The target was an Hth domain-containing protein from Haloarcula, possibly a single domain of it.

Target sequence: MTEDRDSEGGRPREYDENDVLMALRDLDDGSGVRTGEVAERVGCSTRTALRRLSSLEEDGEVESVKVTERMKLWSVIGE

Starting antibody Fv, numbered sequentially along each chain: VH: QVQLVQSGAEVKKPGSSVKVSCKASGGSYRHYLYSWVRQAPGQGLEWMGSISTHYGTANYAQKFQGRVTITADESTSTAYMELSSLRSEDTAVYYCARARILMMRHWGQGTLVTVSS VL: DIQMTQSPSSVSASVGDRVTITCRASQGIVFFLNWYQQKPGKAPKLLIYATHNRHSGVPSRFSGSGSGTDFTLTISSLQPEDFATYYCQQVNSPHTFGQGTKVEIK

Computed backbone of the complex, before any changes:
Amino acid sequence: MTEDRDSEGGRPREYDENDVLMALRDLDDGSGVRTGEVAERVGCSTRTALRRLSSLEEDGEVESVKVTERMKLWSVIGE
Amino acid sequence: QVQLVQSGAEVKKPGSSVKVSCKASGGSYRHYLYSWVRQAPGQGLEWMGSISTHYGTANYAQKFQGRVTITADESTSTAYMELSSLRSEDTAVYYCARARILMMRHWGQGTLVTVSS
Amino acid sequence: DIQMTQSPSSVSASVGDRVTITCRASQGIVFFLNWYQQKPGKAPKLLIYATHNRHSGVPSRFSGSGSGTDFTLTISSLQPEDFATYYCQQVNSPHTFGQGTKVEIK
């Protein structure tokens, strides 16, 4: 399954902000992680990953830099 | 808050090696690239290479491939750069810099390495 | 490696002048371009990242523009503390600095 909404009749995949945050932490090597890379690790759509990452950014858990109209790089805010 | 403190100046003979340290204090160690950038007297900045502290992998400028080794020690929050087969042209100030999302926000104070016969 | 060519090599300017520094990449780097300021005896300081973004604490008189291969740093009204050497840096593949532009008073 590659989509987070792959079936109304089946069990939809549910991805909370913690799943997304953990995936970003695992991937973040300091060069920045693309939204699609986080999505792939979690197993959700890019749209879902972006929504969760944006929420985490509003909460101060992650930050981003917009590189192009279609590319953001994400990183965890240090602890 | 974050400080990068480098080892002291060194005087080296041609053909020898030098190893410069860069200790990070304050803040997180993970999720950064540690880069080494040198500057010969009166010259510009020259990137030598970087190490990912998350993956432990290093990447080097082609010019230095084979002569430079960049490592990191998580337990001491210290990055290292070793340059071998030194020549007089290697006389420079060597900076470490810590990058996040490709931005070198924090720089060490620099380490002068002088190579003379 | 991607080569970065800055121009001019130096500029002599007065306080209040508009100063423009250009940086050209040997191949496209999208927006992966940073600018640094360096004063004698000091480590460089980040000014601009990803072409347009001012780093925290950088005065608004500094701005960056460009894309692809051609980029500019503009100082809209030069101040006494702005006399320094400025470097661009591509971070697309791998990392390369321009040779620098010295901004001098006069």
């Amino acid at each position: 399954m590659t989509e987070d909404r792959d079936s109304e009749g089946g069990r939809p995949r549910e991805y909370d902000e913690n799943d997304v945050l953990m995936a970003l932490r695992d991937l973040d090597d300091g060069s920045g992680v693309r939204t699609g890379e986080v999505a792939e690790r979690v197993g959700c759509s890019t749209r879902t990953a972006l929504r969760r990452l944006s929420s985490l950014e509003e909460d101060g858990e992650v930050e981003s830099v917009k590189v192009t109209e279609r590319m953001k790089l994400w990183s965890v805010i240090g602890e | 808050q974050v400080q990068l403190v480098q080892s002291g100046a060194e005087v080296k003979k041609p053909g020898s090696s030098v190893k410069v340290s860069c200790k990070a204090s304050g803040g997180s160690y993970r999720h950064y690239l540690y880069s080494w950038v040198r500057q010969a007297p009166g010259q510009g900045l020259e990137w030598m290479g970087s190490i990912s502290t998350h993956y432990g992998t290093a990447n080097y400028a082609q010019k230095f491939q084979g002569r430079v080794t960049i490592t990191a020690d998580e337990s001491t929050s210290t990055a290292y750069m070793e340059l071998s087969s030194l020549r007089s042209e290697d006389t420079a100030v060597y900076y470490c810099a810590r990058a996040r999302i490709l931005m070198m926000r924090h720089w060490g104070q620099g380490t002068l390495v002088t190579v003379s016969s | 490696d991607i080569q970065m060519t800055q121009s001019p090599s130096s500029v002599s300017a007065s306080v209040g002048d508009r100063v423009t520094i250009t940086c050209r990449a040997s191949q496209g780097i999208v927006f992966f371009l940073n600018w640094y300021q360096q004063k004698p005896g000091k480590a460089p300081k980040l000014l601009i990242y990803a072409t347009h973004n001012r780093h925290s604490g950088v005065p608004s008189r500094f701005s960056g523009s460009g894309s692809g291969t051609d980029f500019t740093l503009t100082i809209s009204s030069l101040q006494p503390e702005d006399f320094a050497t400025y470097y661009c840096q591509q971070v697309n593949s791998p990392h390369t600095f321009g040779q620098g532009t010295k901004v001098e008073i006069k």

All structures and effects on binding were predicted by computation rather than measured.

## Mutant 1

The short version for heavy H31N, S52N and I101P was likely much worse binding. In the parent, heavy His31 (CDR-H1) lay against target Arg25, Asp28 and Val76 and hydrogen-bonded to the Asp28 backbone, while heavy Ser52 (CDR-H2) grazed target Asp29. Heavy Ile101 (CDR-H3) rested on target Glu63, Val65, Leu73 and Ser75 and made a backbone hydrogen bond with target Gly30. The mutant could not be placed reliably. Proline lacks a backbone NH and may have broken that bond, although the three substitutions were not separated.

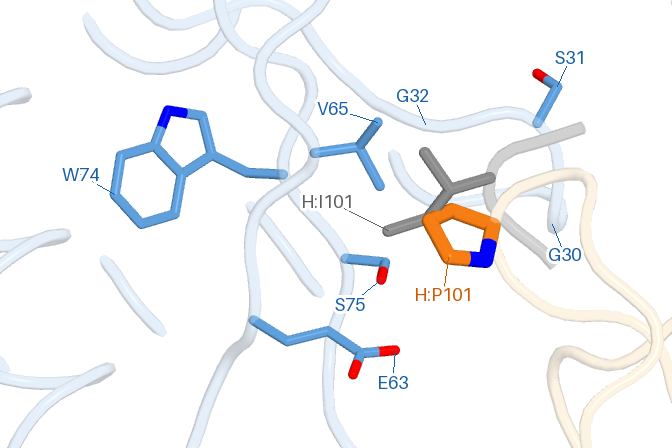
Heavy I101P near target Gly30, Glu63, Val65 and Ser75, with the old side chain gray, the new one orange and target residues blue. Throughout, dashed lines are the polar contacts of just the one model drawn; the discussion ignores those that don't recur across predictions.

## Mutant 2

The predicted outcome of light V30R and F32T was a large loss of binding. In CDR-L1, light Val30 had brushed target Thr68, and light Phe32 had covered target Val67. No dependable model of the complex emerged. The small, polar threonine may have left that hydrophobic strand residue uncovered, but the arginine could also have contributed.

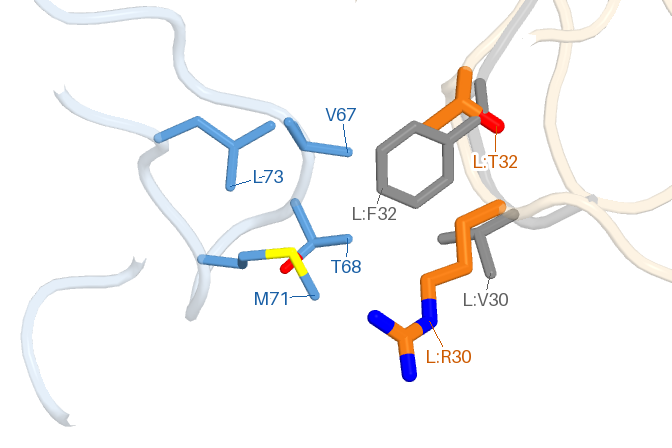
Light F32T and V30R near target Val67 and Thr68, with the mutant laid onto the parent's pose.

## Mutant 3

Against the target, the heavy L102Y mutant was predicted to perform worse than the parent. Heavy Leu102 in CDR-H3 had contacted Ser31 in a target loop, and with tyrosine the binding position became uncertain. This substitution alone accounted for the loss, possibly because the long, rigid phenol side chain fitted poorly beside the loop.

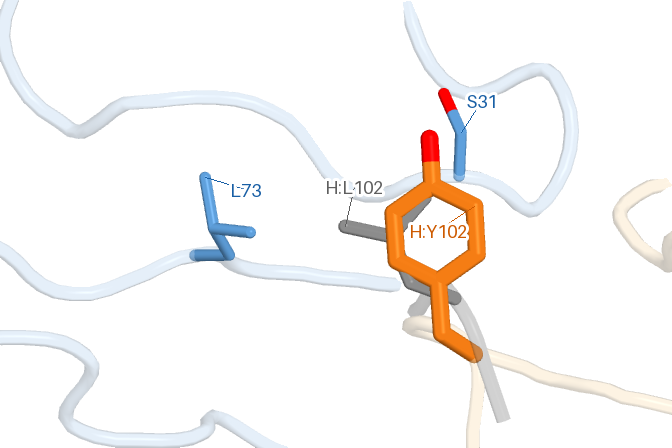
Heavy L102Y with target Ser31 and Leu73.

## Mutant 4

With heavy I101S and light F31W, the complex was expected to be much less stable. Heavy Ile101 had supplied a hydrophobic side chain to target Val65 and Leu73, and light Phe31 (CDR-L1) had lain across target Val67 and Thr68. The mutant's contacts could not be established. Serine probably left the first patch underfilled, and tryptophan may have crowded the second.

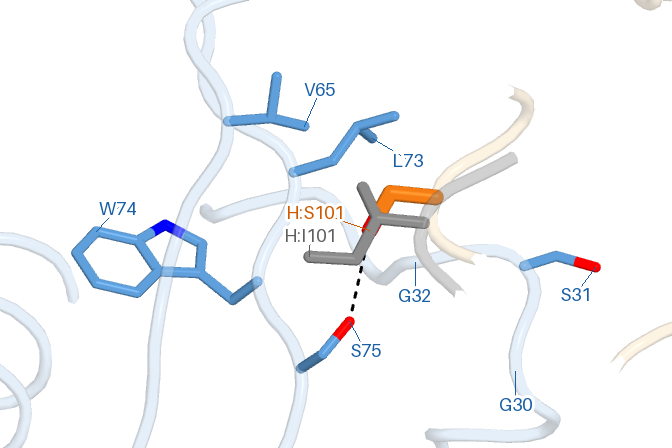
Heavy I101S near target Gly30, Val65, Leu73 and Ser75.

## Mutant 5

For heavy L33I and S52R, the short version was likely no change in binding. Heavy Ile33 (CDR-H1) touched target Gly30 and Ser31 as leucine had. Heavy Arg52 replaced serine's marginal contact with a salt bridge to target Asp29. Elsewhere, heavy His54 lost contact with target Asp28, and heavy Arg100 lost its hydrogen bond to target Ser75. These losses may have offset the new charge pair, and the parent was retained.

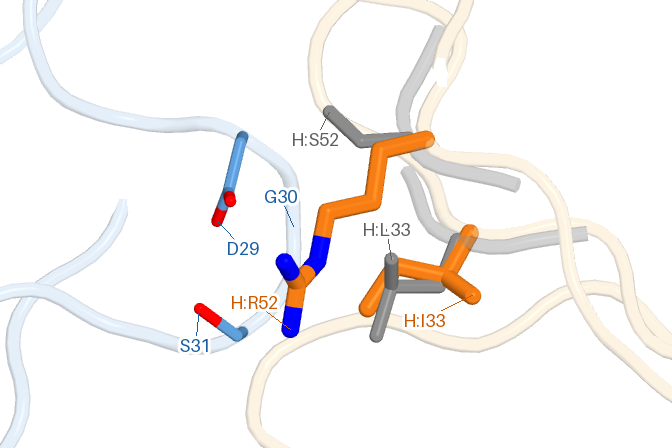
Heavy L33I and S52R beside target Asp29, Gly30 and Ser31.

## Mutant 6

The computed outcome of heavy H31R and light F32Y was a loss of binding. Heavy Arg31 hydrogen-bonded to the backbone of target Arg25, but gave up histidine's bond to the target Asp28 backbone and its contact with target Val76. It also brought a positive charge close to that of target Arg25. Light Tyr32 kept phenylalanine's contact with target Val67, so repulsion and lost contacts at heavy position 31 were the more plausible cause.

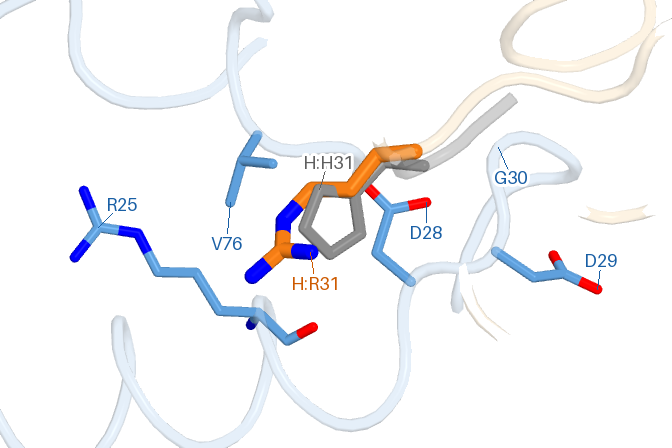
Heavy H31R with target Arg25, Asp28 and Val76.

## Mutant 7

The mutant carrying heavy G27L, S52P and R100P was predicted to perform worse than the parent. Heavy Gly27 and Ser52 had only skimmed target Glu79 and Asp29, respectively. Heavy Arg100 in CDR-H3, by contrast, had formed a salt bridge with target Glu63 and hydrogen bonds to target Ser75 and the Val76 backbone. No clear binding arrangement was found. Proline could not reproduce those side-chain interactions, and any of the three substitutions might have altered the shape of its loop.

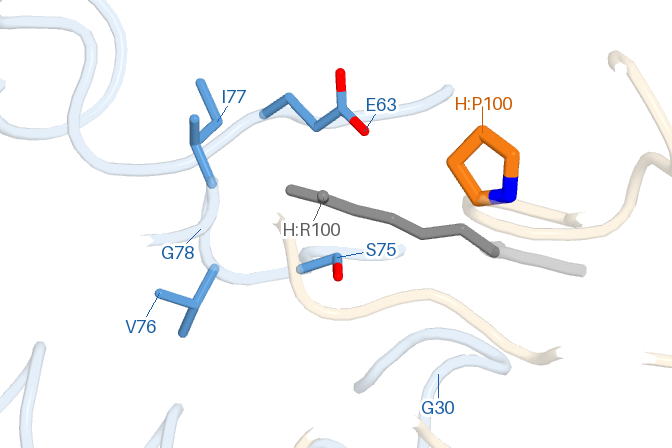
Heavy R100P near target Glu63, Ser75, Val76 and Ile77.

## Mutant 8

Once the binder acquired light F31L, the modelled complex was more stable. Light Leu31 contacted target Val67 and Thr68, as phenylalanine had, so the contacts alone did not explain the gain. A smaller, more flexible hydrophobic side chain may have fitted this strand more comfortably. The mutant became the parent.

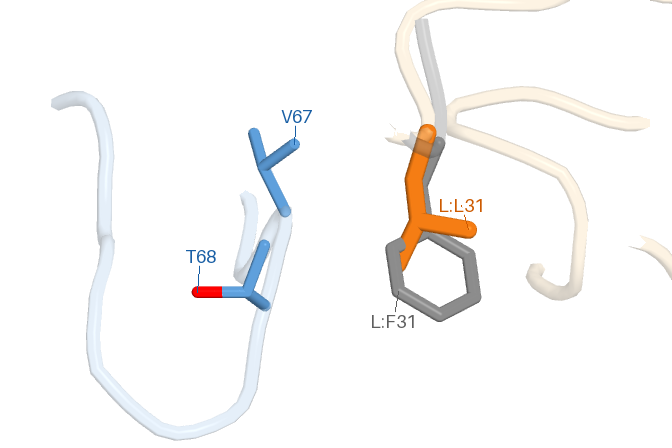
Light F31L with target Val67 and Thr68.

## Mutant 9

In short, heavy S28T and I101L likely improved binding. Heavy Ser28 (CDR-H1) had touched target Gly78 and Glu79, whereas threonine made no consistent contact in this model. Heavy Leu101 kept the backbone bond to target Gly30 and isoleucine's contacts with target Glu63, Ser64, Val65, Leu73 and Ser75, and also reached target Trp74. Branching farther from the backbone may have seated leucine better against these strands, although it was not tested alone. Both substitutions were carried forward.

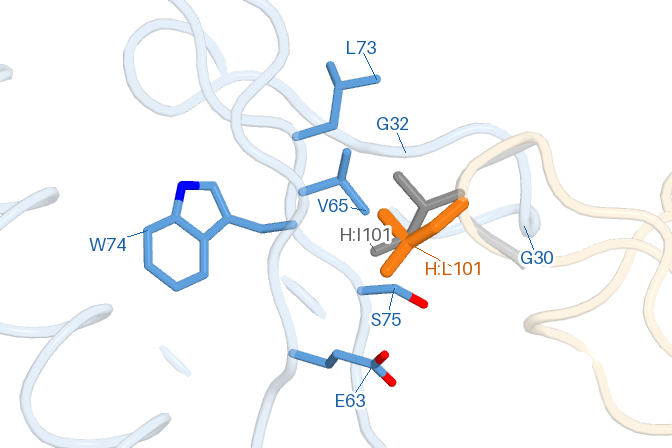
Heavy I101L with target Gly30, Val65, Leu73, Trp74 and Ser75.

## Mutant 10

The predicted result of heavy S52H and H54Y was a large loss of binding. Heavy His52, replacing a serine that made little contact, hydrogen-bonded to the backbone of target Asp29 and Gly30. However, heavy Tyr54 (CDR-H2) had no stable partner, whereas histidine had bonded to the target Asp26 backbone and touched Asp26, Asp28 and Asp29. Heavy His31, Leu33 and Arg100 also lost interactions with target Val76, Ser31 and Ser75, respectively. The two larger side chains may have displaced the heavy chain from this acidic stretch.

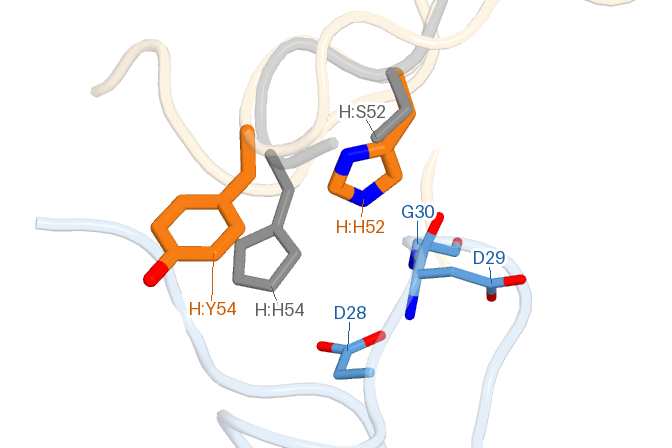
Heavy H54Y and S52H near target Asp28, Asp29 and Gly30, with the parent laid onto the new pose.

## Mutant 11

Against the target, the light L31I and F32W mutant was predicted to perform far worse than the parent. Light Leu31 had contacted target Val67 and Thr68, and light Phe32 had contacted target Val67 and Met71. The mutant's placement was unresolved. Both replacements were hydrophobic, which suggested a problem of shape, from either isoleucine's branch near the backbone or tryptophan's bulk.

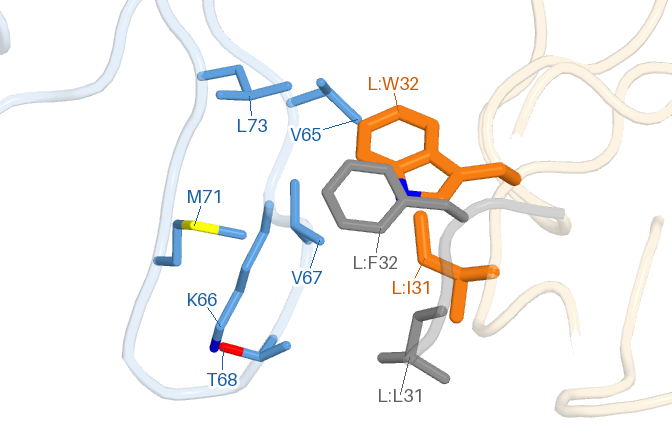
Light F32W and L31I near target Val67, Thr68, Met71 and Leu73.

## Mutant 12

With heavy R100L, heavy L102M and light Y49E, the complex was expected to be far less stable. In the parent, heavy Arg100 bonded to target Glu63, Ser75 and the Val76 backbone, heavy Leu102 touched target Leu73, and the framework residue light Tyr49 lay against target Val65. The mutant gave no trustworthy binding geometry. Leucine removed a charged hydrogen-bond donor, and glutamate put a charge where a ring had met a hydrophobic residue. Either could have outweighed the conservative change to methionine.

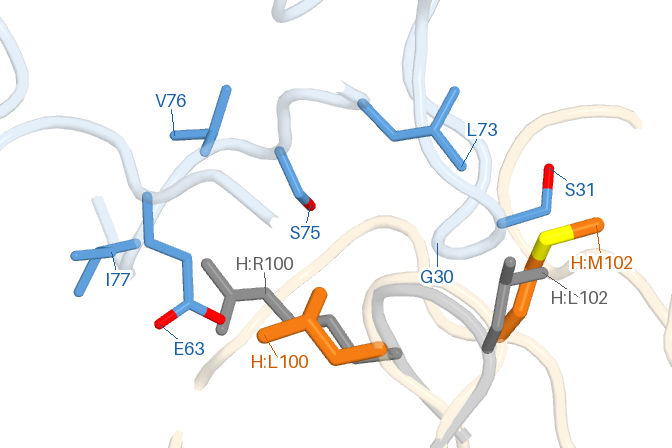
Heavy R100L and L102M near target Ser31, Glu63, Leu73, Ser75 and Val76.

## Mutant 13

The short version for heavy H54K, heavy L102H and light V30D was likely better binding. Heavy Lys54 hydrogen-bonded to the backbone of target Arg25, Asp26 and Asp28, where histidine had bonded only to Asp26. Its amino group probably suited the exposed carbonyls at the end of this helix and the acidic surroundings. Heavy His102 exchanged leucine's contact with target Leu73 for a hydrogen bond to the target Ser31 backbone, and light Asp30 sat more closely against target Thr68 than valine had.

Heavy Ser52 also gained a hydrogen bond to target Asp29, and light Leu31 a backbone bond with target Val67. Interactions were lost between heavy His31 and target Asp28 (their close contact), heavy Arg100 and target Ser75 (the hydrogen bond), and light Phe32 and target Met71. The gain could not be assigned to one substitution, and all three were carried forward.

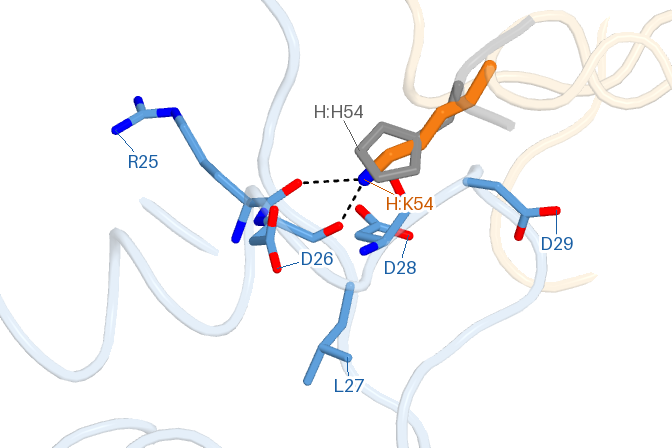
Heavy H54K with target Arg25, Asp26, Asp28 and Asp29.

## Mutant 14

The computed outcome of heavy L33I and R100K was a gain in binding. Heavy Ile33 kept leucine's contacts with target Asp29, Gly30 and Ser31. Heavy Lys100 touched target Glu63 without arginine's salt bridge and no longer reached target Ile77, but it kept the bond to the target Val76 backbone and restored the one to target Ser75. Because L33I had been part of the neutral mutant 5, lysine's fit was the likelier source of the gain, though this was not isolated. Both substitutions entered the parent.

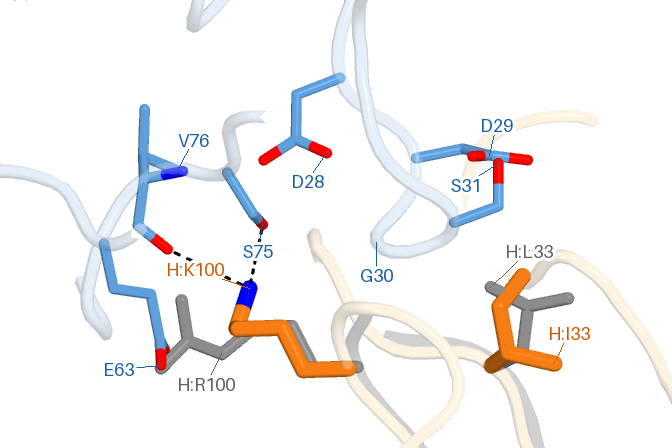
Heavy R100K and L33I with target Asp29, Gly30, Ser31, Glu63, Ser75 and Val76.

## Mutant 15

The heavy I33Q and L101N mutant was predicted to perform far worse than the parent. Heavy Gln33 touched only target Gly30, losing Asp29 and Ser31. Heavy Asn101 kept the backbone bond to target Gly30 and added hydrogen bonds to target Ser75 and the Gly32 backbone, but of leucine's broad packing only the contact with target Val65 remained. Heavy Lys100 lost its bond to target Ser75. Heavy His31 gained interactions with target Asp28 and Gly30, as did heavy His102 with target Ser31, but the added interactions apparently could not replace the hydrophobic fit.

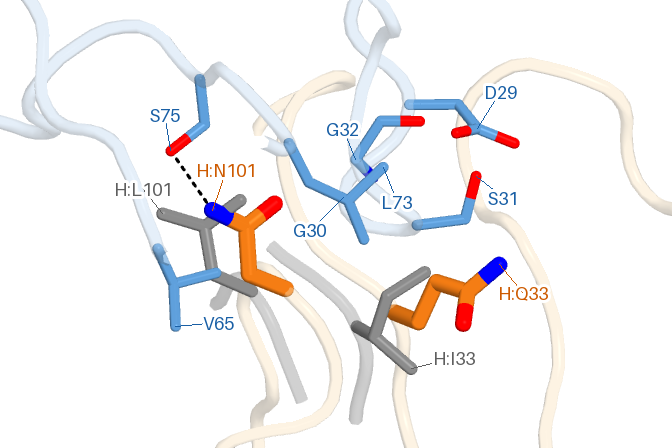
Heavy L101N and I33Q with target Asp29, Gly30, Ser31, Val65, Leu73 and Ser75.

## Final design and target preferences

The best design was mutant 14, which combined heavy S28T, L33I, H54K, R100K, I101L and L102H with light V30D and F31L. Its interface was modelled with confidence, and it was predicted to bind far better than the starting antibody.

Final sequence: VH: QVQLVQSGAEVKKPGSSVKVSCKASGGTYRHYIYSWVRQAPGQGLEWMGSISTKYGTANYAQKFQGRVTITADESTSTAYMELSSLRSEDTAVYYCARAKLHMMRHWGQGTLVTVSS VL: DIQMTQSPSSVSASVGDRVTITCRASQGIDLFLNWYQQKPGKAPKLLIYATHNRHSGVPSRFSGSGSGTDFTLTISSLQPEDFATYYCQQVNSPHTFGQGTKVEIK

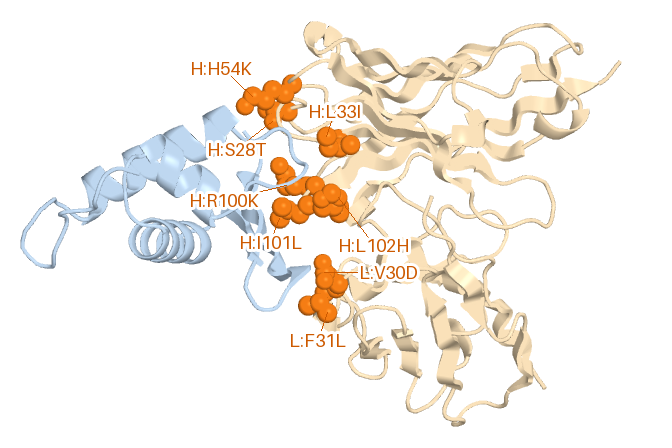
The final complex, with the target pale blue, the binder pale orange and side chains that differ from the start shown as orange spheres.

On the target's strands, the predictions favored closely fitting hydrophobic side chains. These were leucine at heavy 101 against target Val65, Leu73 and Trp74, leucine at light 31 and phenylalanine at light 32 around target Val67, and tyrosine at light 49 against target Val65. Beside this patch, they favored a positively charged donor at heavy 100, with lysine bonding to target Ser75 and Val76 while heavy Arg105 paired with target Glu63.

Along the target's acidic helix end and loop, from Arg25 to Ser31, the predictions favored hydrogen bonds, mostly to the backbone. These came from heavy His31, Lys54 and His102, with heavy Ser52 bonding to target Asp29 and an aliphatic residue at heavy 33 lying against the loop.

The predictions disfavored tyrosine at heavy 102. With less certainty, because the substitutions came in groups, they also disfavored proline or small polar residues at heavy 101, uncharged replacements at heavy 100, arginine at heavy 31 beside target Arg25, tyrosine at heavy 54, and tryptophan at light 31 or 32. Extra hydrogen bonds or salt bridges brought no predicted gain when the surrounding fit deteriorated.